Designing a minibinder against a Pirellulaceae response regulator

This site on a two-component response regulator protein from Pirellulaceae poses a mixed chemical problem. Exposed hydrophobic side chains lie beside polar loops and positively charged residues, so a binder must cover the oily surface while compensating the polar groups for any water it displaces.

Target sequence: MQSLHVLVIEDDVDFANTLEMTLRASHHHVTVTHNWLSVMAKLRTDDFDLIVADVETPTGNGLTALEFLNQDDAVAKIEKVFVTGRDDAETMRRCREMNAAYLHKTPRVFAELDEFVRSICNTPARVHA

Starting design, a 79-residue minibinder with three helices: MSPEELRRESLQLDFLAEGIRNEGEDLGGSPDWRQEFAEVDQFFEDFIAETPFPALRTEGERLLREIRALERAARARHR

This is the structural model for those sequences.
Amino acid sequence: MQSLHVLVIEDDVDFANTLEMTLRASHHHVTVTHNWLSVMAKLRTDDFDLIVADVETPTGNGLTALEFLNQDDAVAKIEKVFVTGRDDAETMRRCREMNAAYLHKTPRVFAELDEFVRSICNTPARVHA
Amino acid sequence: MSPEELRRESLQLDFLAEGIRNEGEDLGGSPDWRQEFAEVDQFFEDFIAETPFPALRTEGERLLREIRALERAARARHR
Repeated sequence: MQSLHVLVIEDDVDFANTLEMTLRASHHHVTVTHNWLSVMAKLRTDDFDLIVADVETPTGNGLTALEFLNQDDAVAKIEKVFVTGRDDAETMRRCREMNAAYLHKTPRVFAELDEFVRSICNTPARVHA
Repeated sequence: MSPEELRRESLQLDFLAEGIRNEGEDLGGSPDWRQEFAEVDQFFEDFIAETPFPALRTEGERLLREIRALERAARARHR
């Protein structure tokens, strides 16, 4: 049984709480943040296995933020999944270029996230699709 | 001291400065704002203490003053 350390960045408090509850029900350790300044602070002090991020934030674009942060090799190696209401080809392309998973915000997204995280726990190397 | 380290630290401060400009007044609205301000404050104190680059230390000190002003405003709103 593998437990991941997960960092969640989501400005919608209710959605973030649901993401947290979903991940904790599968026995993962979850840190929730609501802004990118807090993400920077957490990444400096703690180690994470997975970042769960929204593309759309009030202060900018989460893809742009993580593309920038990935210039640090320690951050680049962390697995990433974007959970977003965006479904345009540019967003999907940028996720793929970052080797990040993409999940569209639908009622099924919490089950899909749990399935994705389980696949990481069962696969020691990142699958390149 | 390397050029790549200077570039990385410069970009890090630019990202944080942009975040303060865009998110600054909203930071006090987070449910965990007290802890988040404390963690961001500690990040800047550590950066200031550790950076070998004087220009980045100066900019880090300026940003820390901005964070502390925002924290004071948040405390006033939640008194």

All structures and binding changes here are computational predictions, unconfirmed by measurement.

At the start, the binder's first helix sets L11, F15, L16 and I20 against a patch formed by target W36, L37, M40, A65 and F68, while binder E23 hydrogen-bonds to target loops. The second helix lays F43 across target M40, A41 and R44, and pairs E39 and E50 with target K42 and R44, respectively. Each trial makes substitutions in the parent, meaning the best binder design so far, and is compared with it.

1. The binder is altered by S30Y, and its predicted grip on the target tightens. In the loop after the first helix, serine only grazes target H34, whereas tyrosine rests against both target V13 and H34. The broad ring probably covers surface that serine cannot reach. Elsewhere, binder E36 gains a hydrogen bond to target T33 and a salt bridge to target K42, while binder F15 and L27 lose contact with target W36 and L37, respectively. S30Y is carried forward.

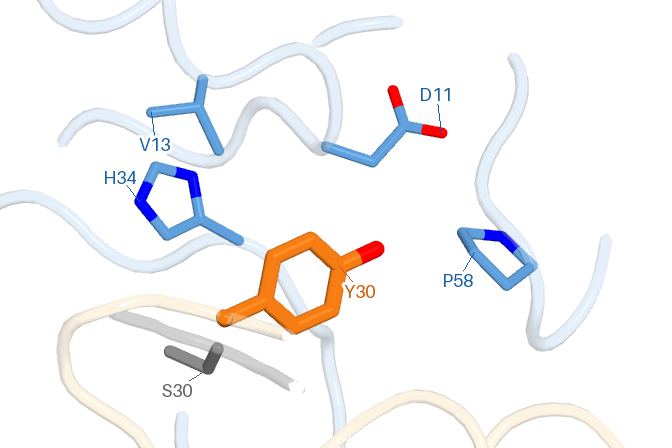
S30Y near target D11, V13, H34 and P58, with the old side chain in gray, the new one in orange and target residues in blue. Each close-up shows one of several predicted models, with close polar atoms joined by dashes; a bond that most other predictions lack is treated as absent in the text.

2. The E25R+D41I variant is expected to bind more tightly than the parent. Neither position, in the first and second helices respectively, has a lasting target contact before or after, so contacts do not explain the gain. The binder becomes less negative, which might act indirectly. Both substitutions are kept.

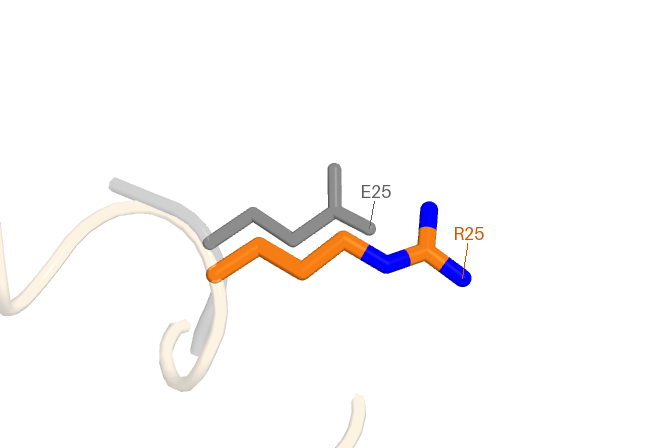
E25R, with no target residue close enough to draw.

3. For I20Q, the predicted binding verdict is much worse. Isoleucine in the first helix lies against target L37, a natural pairing of two hydrocarbon side chains. With glutamine, the binder cannot be placed reliably on the target. A polar amide may be poorly tolerated here, either at the interface or within the binder's fold. The parent stays.

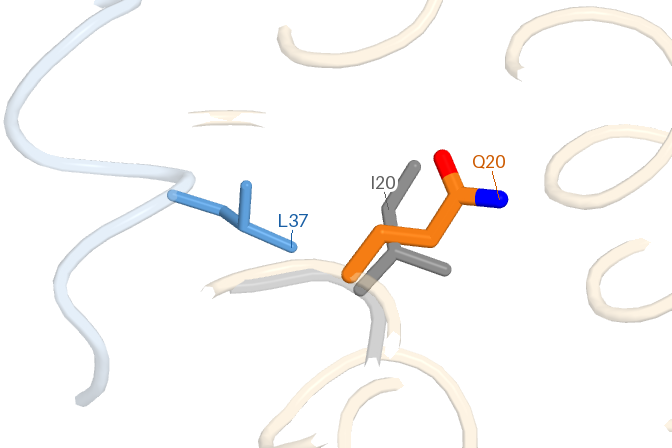
I20Q beside target L37.

4. In the model, G19R+Y30S+V40T renders the binder less sticky toward the target. Arginine reaches from the first helix to target W36 and L37, but serine gives up the tyrosine's packing against target V13 and H34. Threonine in the second helix retains target L37 and loses target S38, and binder E23 loses a backbone hydrogen bond to target L37. Given trial 1, removing the tyrosine is a likely cost, although the effects are not separated. None is kept.

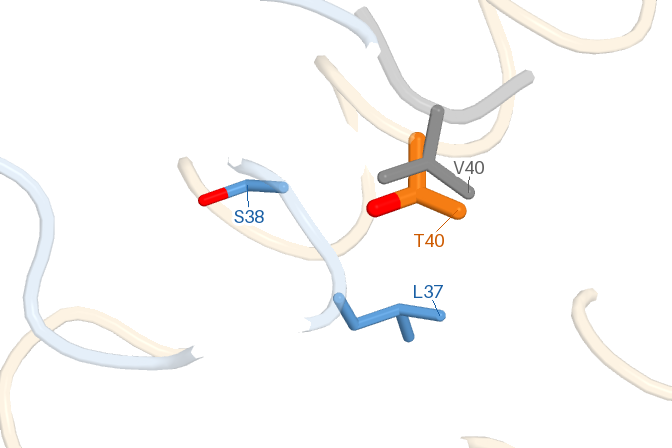
V40T beside target L37 and S38.

5. Computationally, the binder carrying N22F+E23D+L27M binds unfavorably compared with the parent. All three lie in the first helix. Phenylalanine meets target T59 as asparagine does, and methionine trades target N35 for L37. The shorter aspartate preserves the glutamate's hydrogen bonds but no longer packs against target W36, while binder E36 loses its links to target S38 and K42. Any of these losses could contribute, and the parent is retained.

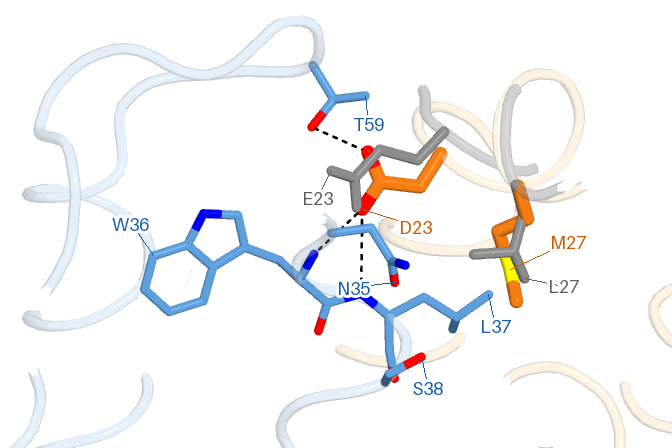
E23D and L27M with target N35, W36, L37, S38 and T59.

6. The binder is altered by R62E, and its modelled grip loosens. This third-helix position makes no persistent target contact with either side chain, and binder F15 even regains target W36, so the contacts leave the result unexplained. Reversing the charge might disturb the binder's own electrostatics. R62 stays.

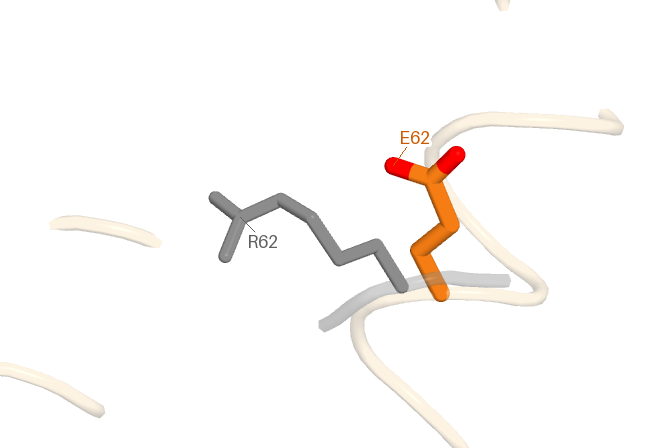
R62E, with no target residue within drawing distance.

7. The E59V+I67V variant is expected to bind far less tightly than the parent. Both positions are in the third helix: 59 has no steady target contact, and shortening 67 removes only a glancing touch on target L37. Binder E36 loses its salt bridge to target K42, but binder R7 and F15 gain contacts with target Q71 and W36. These mixed changes do not account for so large a drop. The pair is discarded.

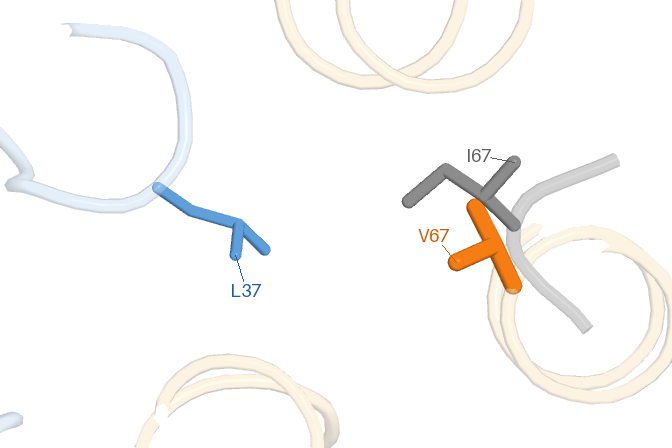
I67V near target L37.

8. For E23L+E39D, the computed binding verdict is much worse. In the parent, E23 hydrogen-bonds to target T59 and to the backbone of target W36 and L37. Leucine's side chain cannot accept hydrogen bonds and merely leans on target T59. Aspartate at binder position 39 maintains the salt bridge to target K42, which makes E23L the likelier cause, though binder E36 also loses target T33 and K42. The parent stands.

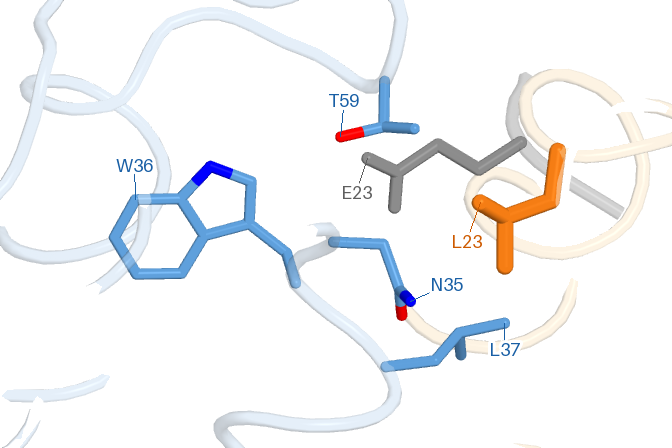
E23L among target N35, W36, L37 and T59.

9. In the prediction, E23L+D26S renders the binder far less sticky. Leucine now nestles against target N35, L37 and T59, yet the glutamate's hydrogen bonds are again gone, as are binder E36's links to target T33 and K42. D26S, in the first helix, only shifts a faint contact from target T59 to P58. Two large losses sharing E23L suggest that packing cannot replace polar bonding here. Neither substitution is kept.

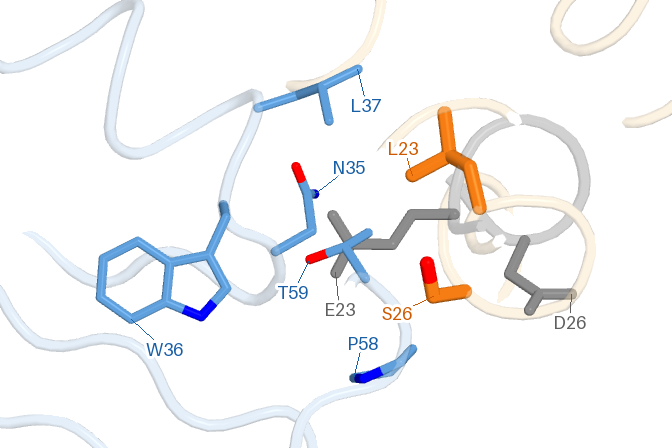
E23L and D26S with target N35, W36, L37, P58 and T59.

10. Computationally, the binder carrying N22R+L27V binds favorably compared with the parent. The long arginine extends position 22's contact from target T59 to neighboring G60. The smaller valine withdraws from target N35, only brushing it and target L37, and binder E23 loses its bond to the target L37 backbone. Wider coverage of the target loop may outweigh these losses, but neither substitution is tested alone. Both enter the parent.

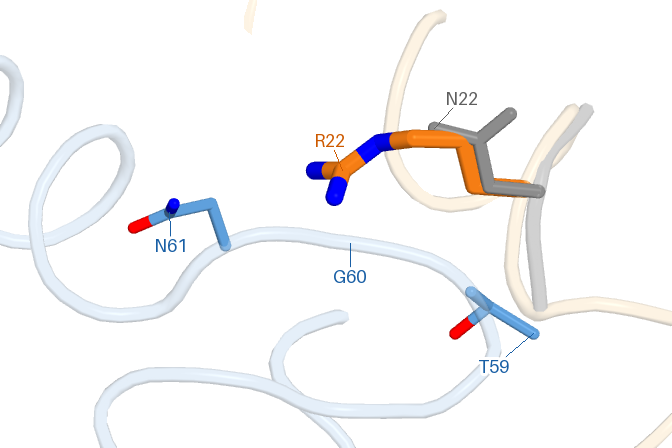
N22R beside target T59, G60 and N61.

11. The binder is altered by R22N+E23N+H78Y, and its predicted grip loosens greatly. No dependable bound arrangement emerges, so the new contacts are unknown. In the parent, R22 covers target T59 and G60, E23 bonds to the target W36 backbone, and H78 in the third helix has no steady target partner. Replacing E23 with a shorter, neutral amide is a plausible cause, consistent with earlier trials. All three are dropped.

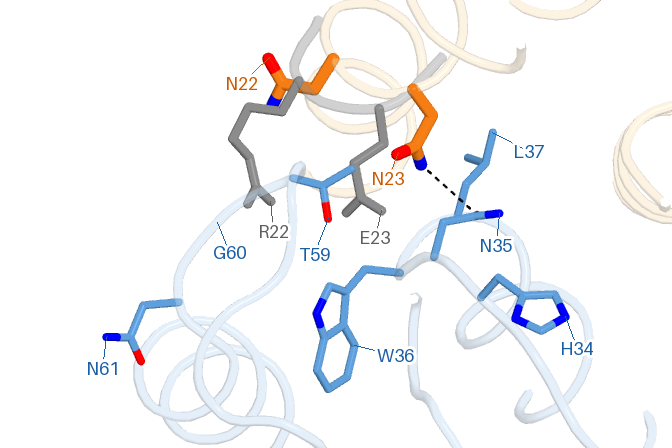
E23N and R22N near target N35, W36, L37, T59, G60 and N61.

12. The I20Q variant of the current parent is expected to bind far less tightly. As in trial 3, removing the isoleucine that meets target L37 leaves no trustworthy model of the complex. The substitutions acquired since then do not rescue it, and I20 stays.

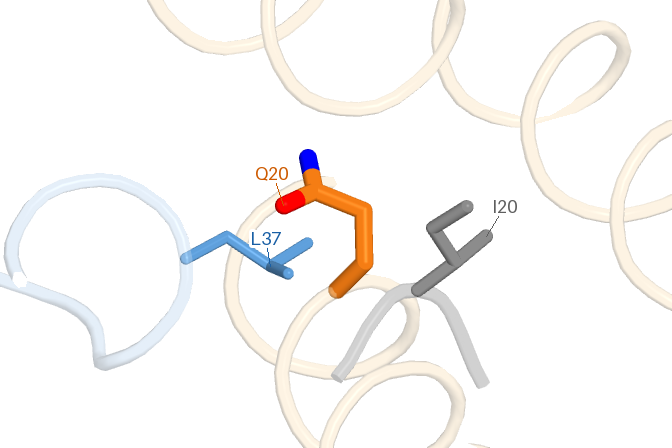
I20Q next to target L37.

13. For E39R+E50N, the predicted binding verdict is much worse. Both second-helix glutamates form salt bridges in the parent. Arginine still touches target K42 but now puts positive charge beside positive charge, and asparagine loses hold of target R44. Lost charge complementarity probably explains the drop, though each substitution's share is unknown. The parent is unchanged.

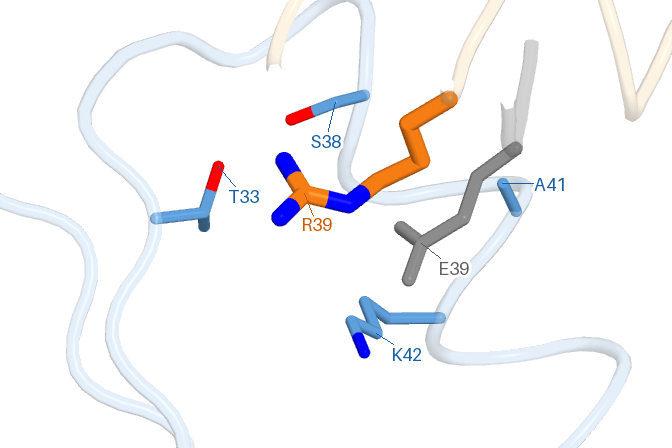
E39R with target T33, S38, A41 and K42.

14. In the model, G19Q+I67V renders the binder stickier toward the target. Glycine scarcely reaches target L37, whereas glutamine lies against target W36 and L37 and is generally a better helix former. Valine loses a faint touch on target L37, while binder L16 and V27 gain packing against target M40 and N35, respectively. Filling the space at position 19 plausibly helps, but arginine reaches the same residues in trial 4's weaker combination, so filling it is no guarantee. Both substitutions are carried forward.

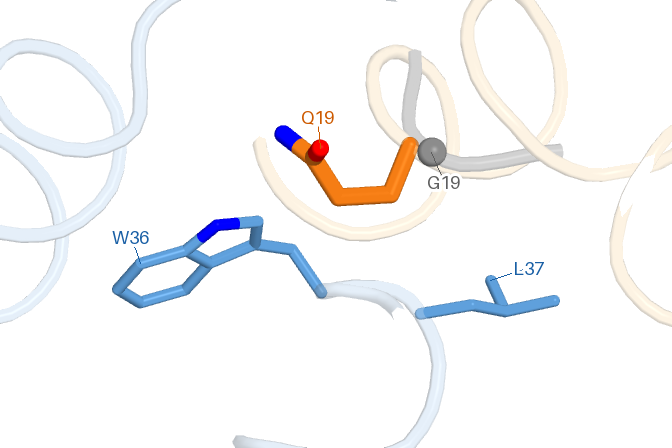
G19Q beside target W36 and L37.

15. Computationally, the binder carrying I20Q+T58D binds very unfavorably compared with the parent. Once more, no reliable placement is found. T58, in the third helix, has no lasting target contact, and I20Q has been damaging on its own. Because I20 only skims target L37 in this parent, its importance may lie partly in supporting the binder's fold. Neither is kept.

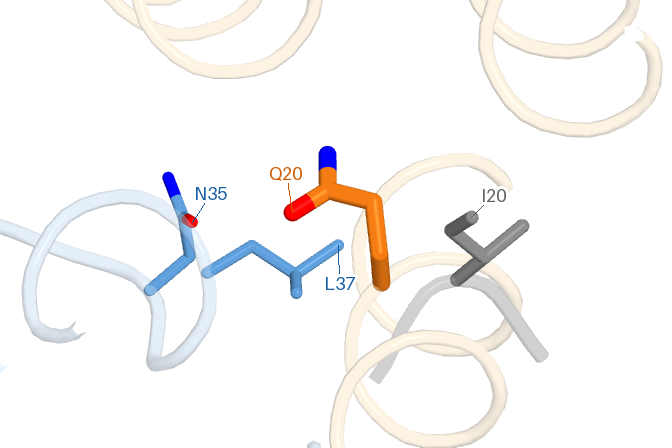
I20Q near target N35 and L37.

16. The binder is altered by L6A+R68K+R72A, and its predicted grip tightens. Position 6 in the first helix and positions 68 and 72 in the third make no steady target contact before or after. Elsewhere, binder I20 settles back against target L37 and binder Y30 gains a hydrogen bond to the target D11 backbone, while binder R7 loses one to target Q71. A subtle repositioning may be responsible. All three are kept.

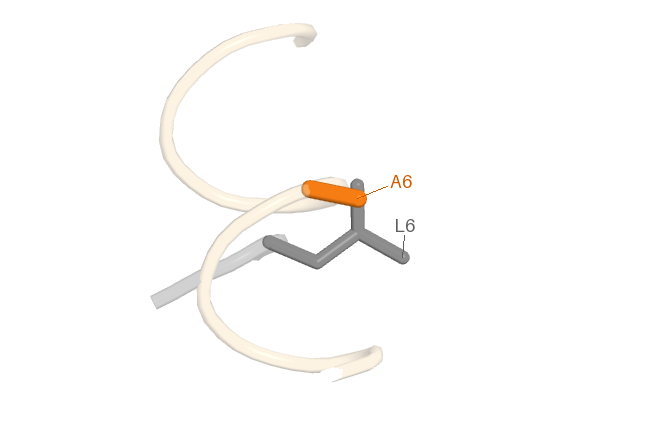
L6A, with no target residue near enough to show.

The best design overall comes from trial 16 and carries L6A+G19Q+N22R+E25R+L27V+S30Y+D41I+I67V+R68K+R72A. It is predicted to bind far better than the starting design, and its interface is modelled with confidence.

Final sequence: MSPEEARRESLQLDFLAEQIRREGRDVGGYPDWRQEFAEVIQFFEDFIAETPFPALRTEGERLLREVKALEAAARARHR

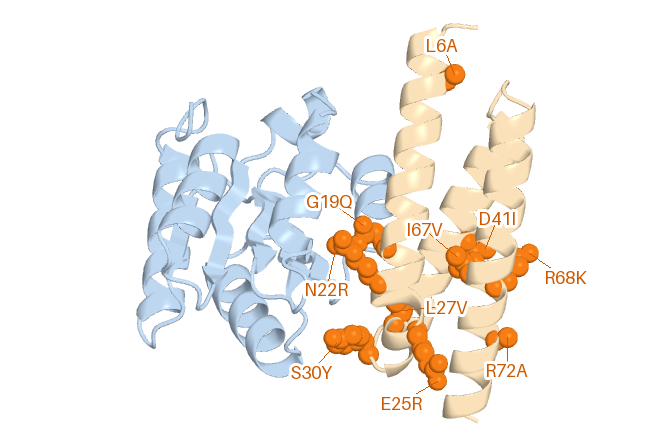
The whole final complex, with the target in pale blue, the binder in pale orange and side chains that differ from the start as orange spheres.

The predictions favor a binder that combines hydrophobic cover with well-placed polar groups. Binder L11, F15, L16, I20, V40 and F43 cover the patch around target L37, M40 and F68, although only I20 is probed by itself. Tyrosine is favored over serine at binder position 30, where it covers target V13 and H34. Position 23 does best as glutamate, which hydrogen-bonds to target N61 and the backbone of target W36 and L37 in the final model. Glutamine at 19 and arginine at 22 belong to favorable combinations, though only the glutamine has steady contacts at the end. Acidic side chains suit the basic edge, where binder E36 and E39 pair with target K42, and binder D46, in place of E50, pairs with target R44.

The predictions argue against glutamine at binder position 20, against a charge reversal at 62, and against combinations that shorten or neutralize E23 or remove the acids facing target K42 and R44.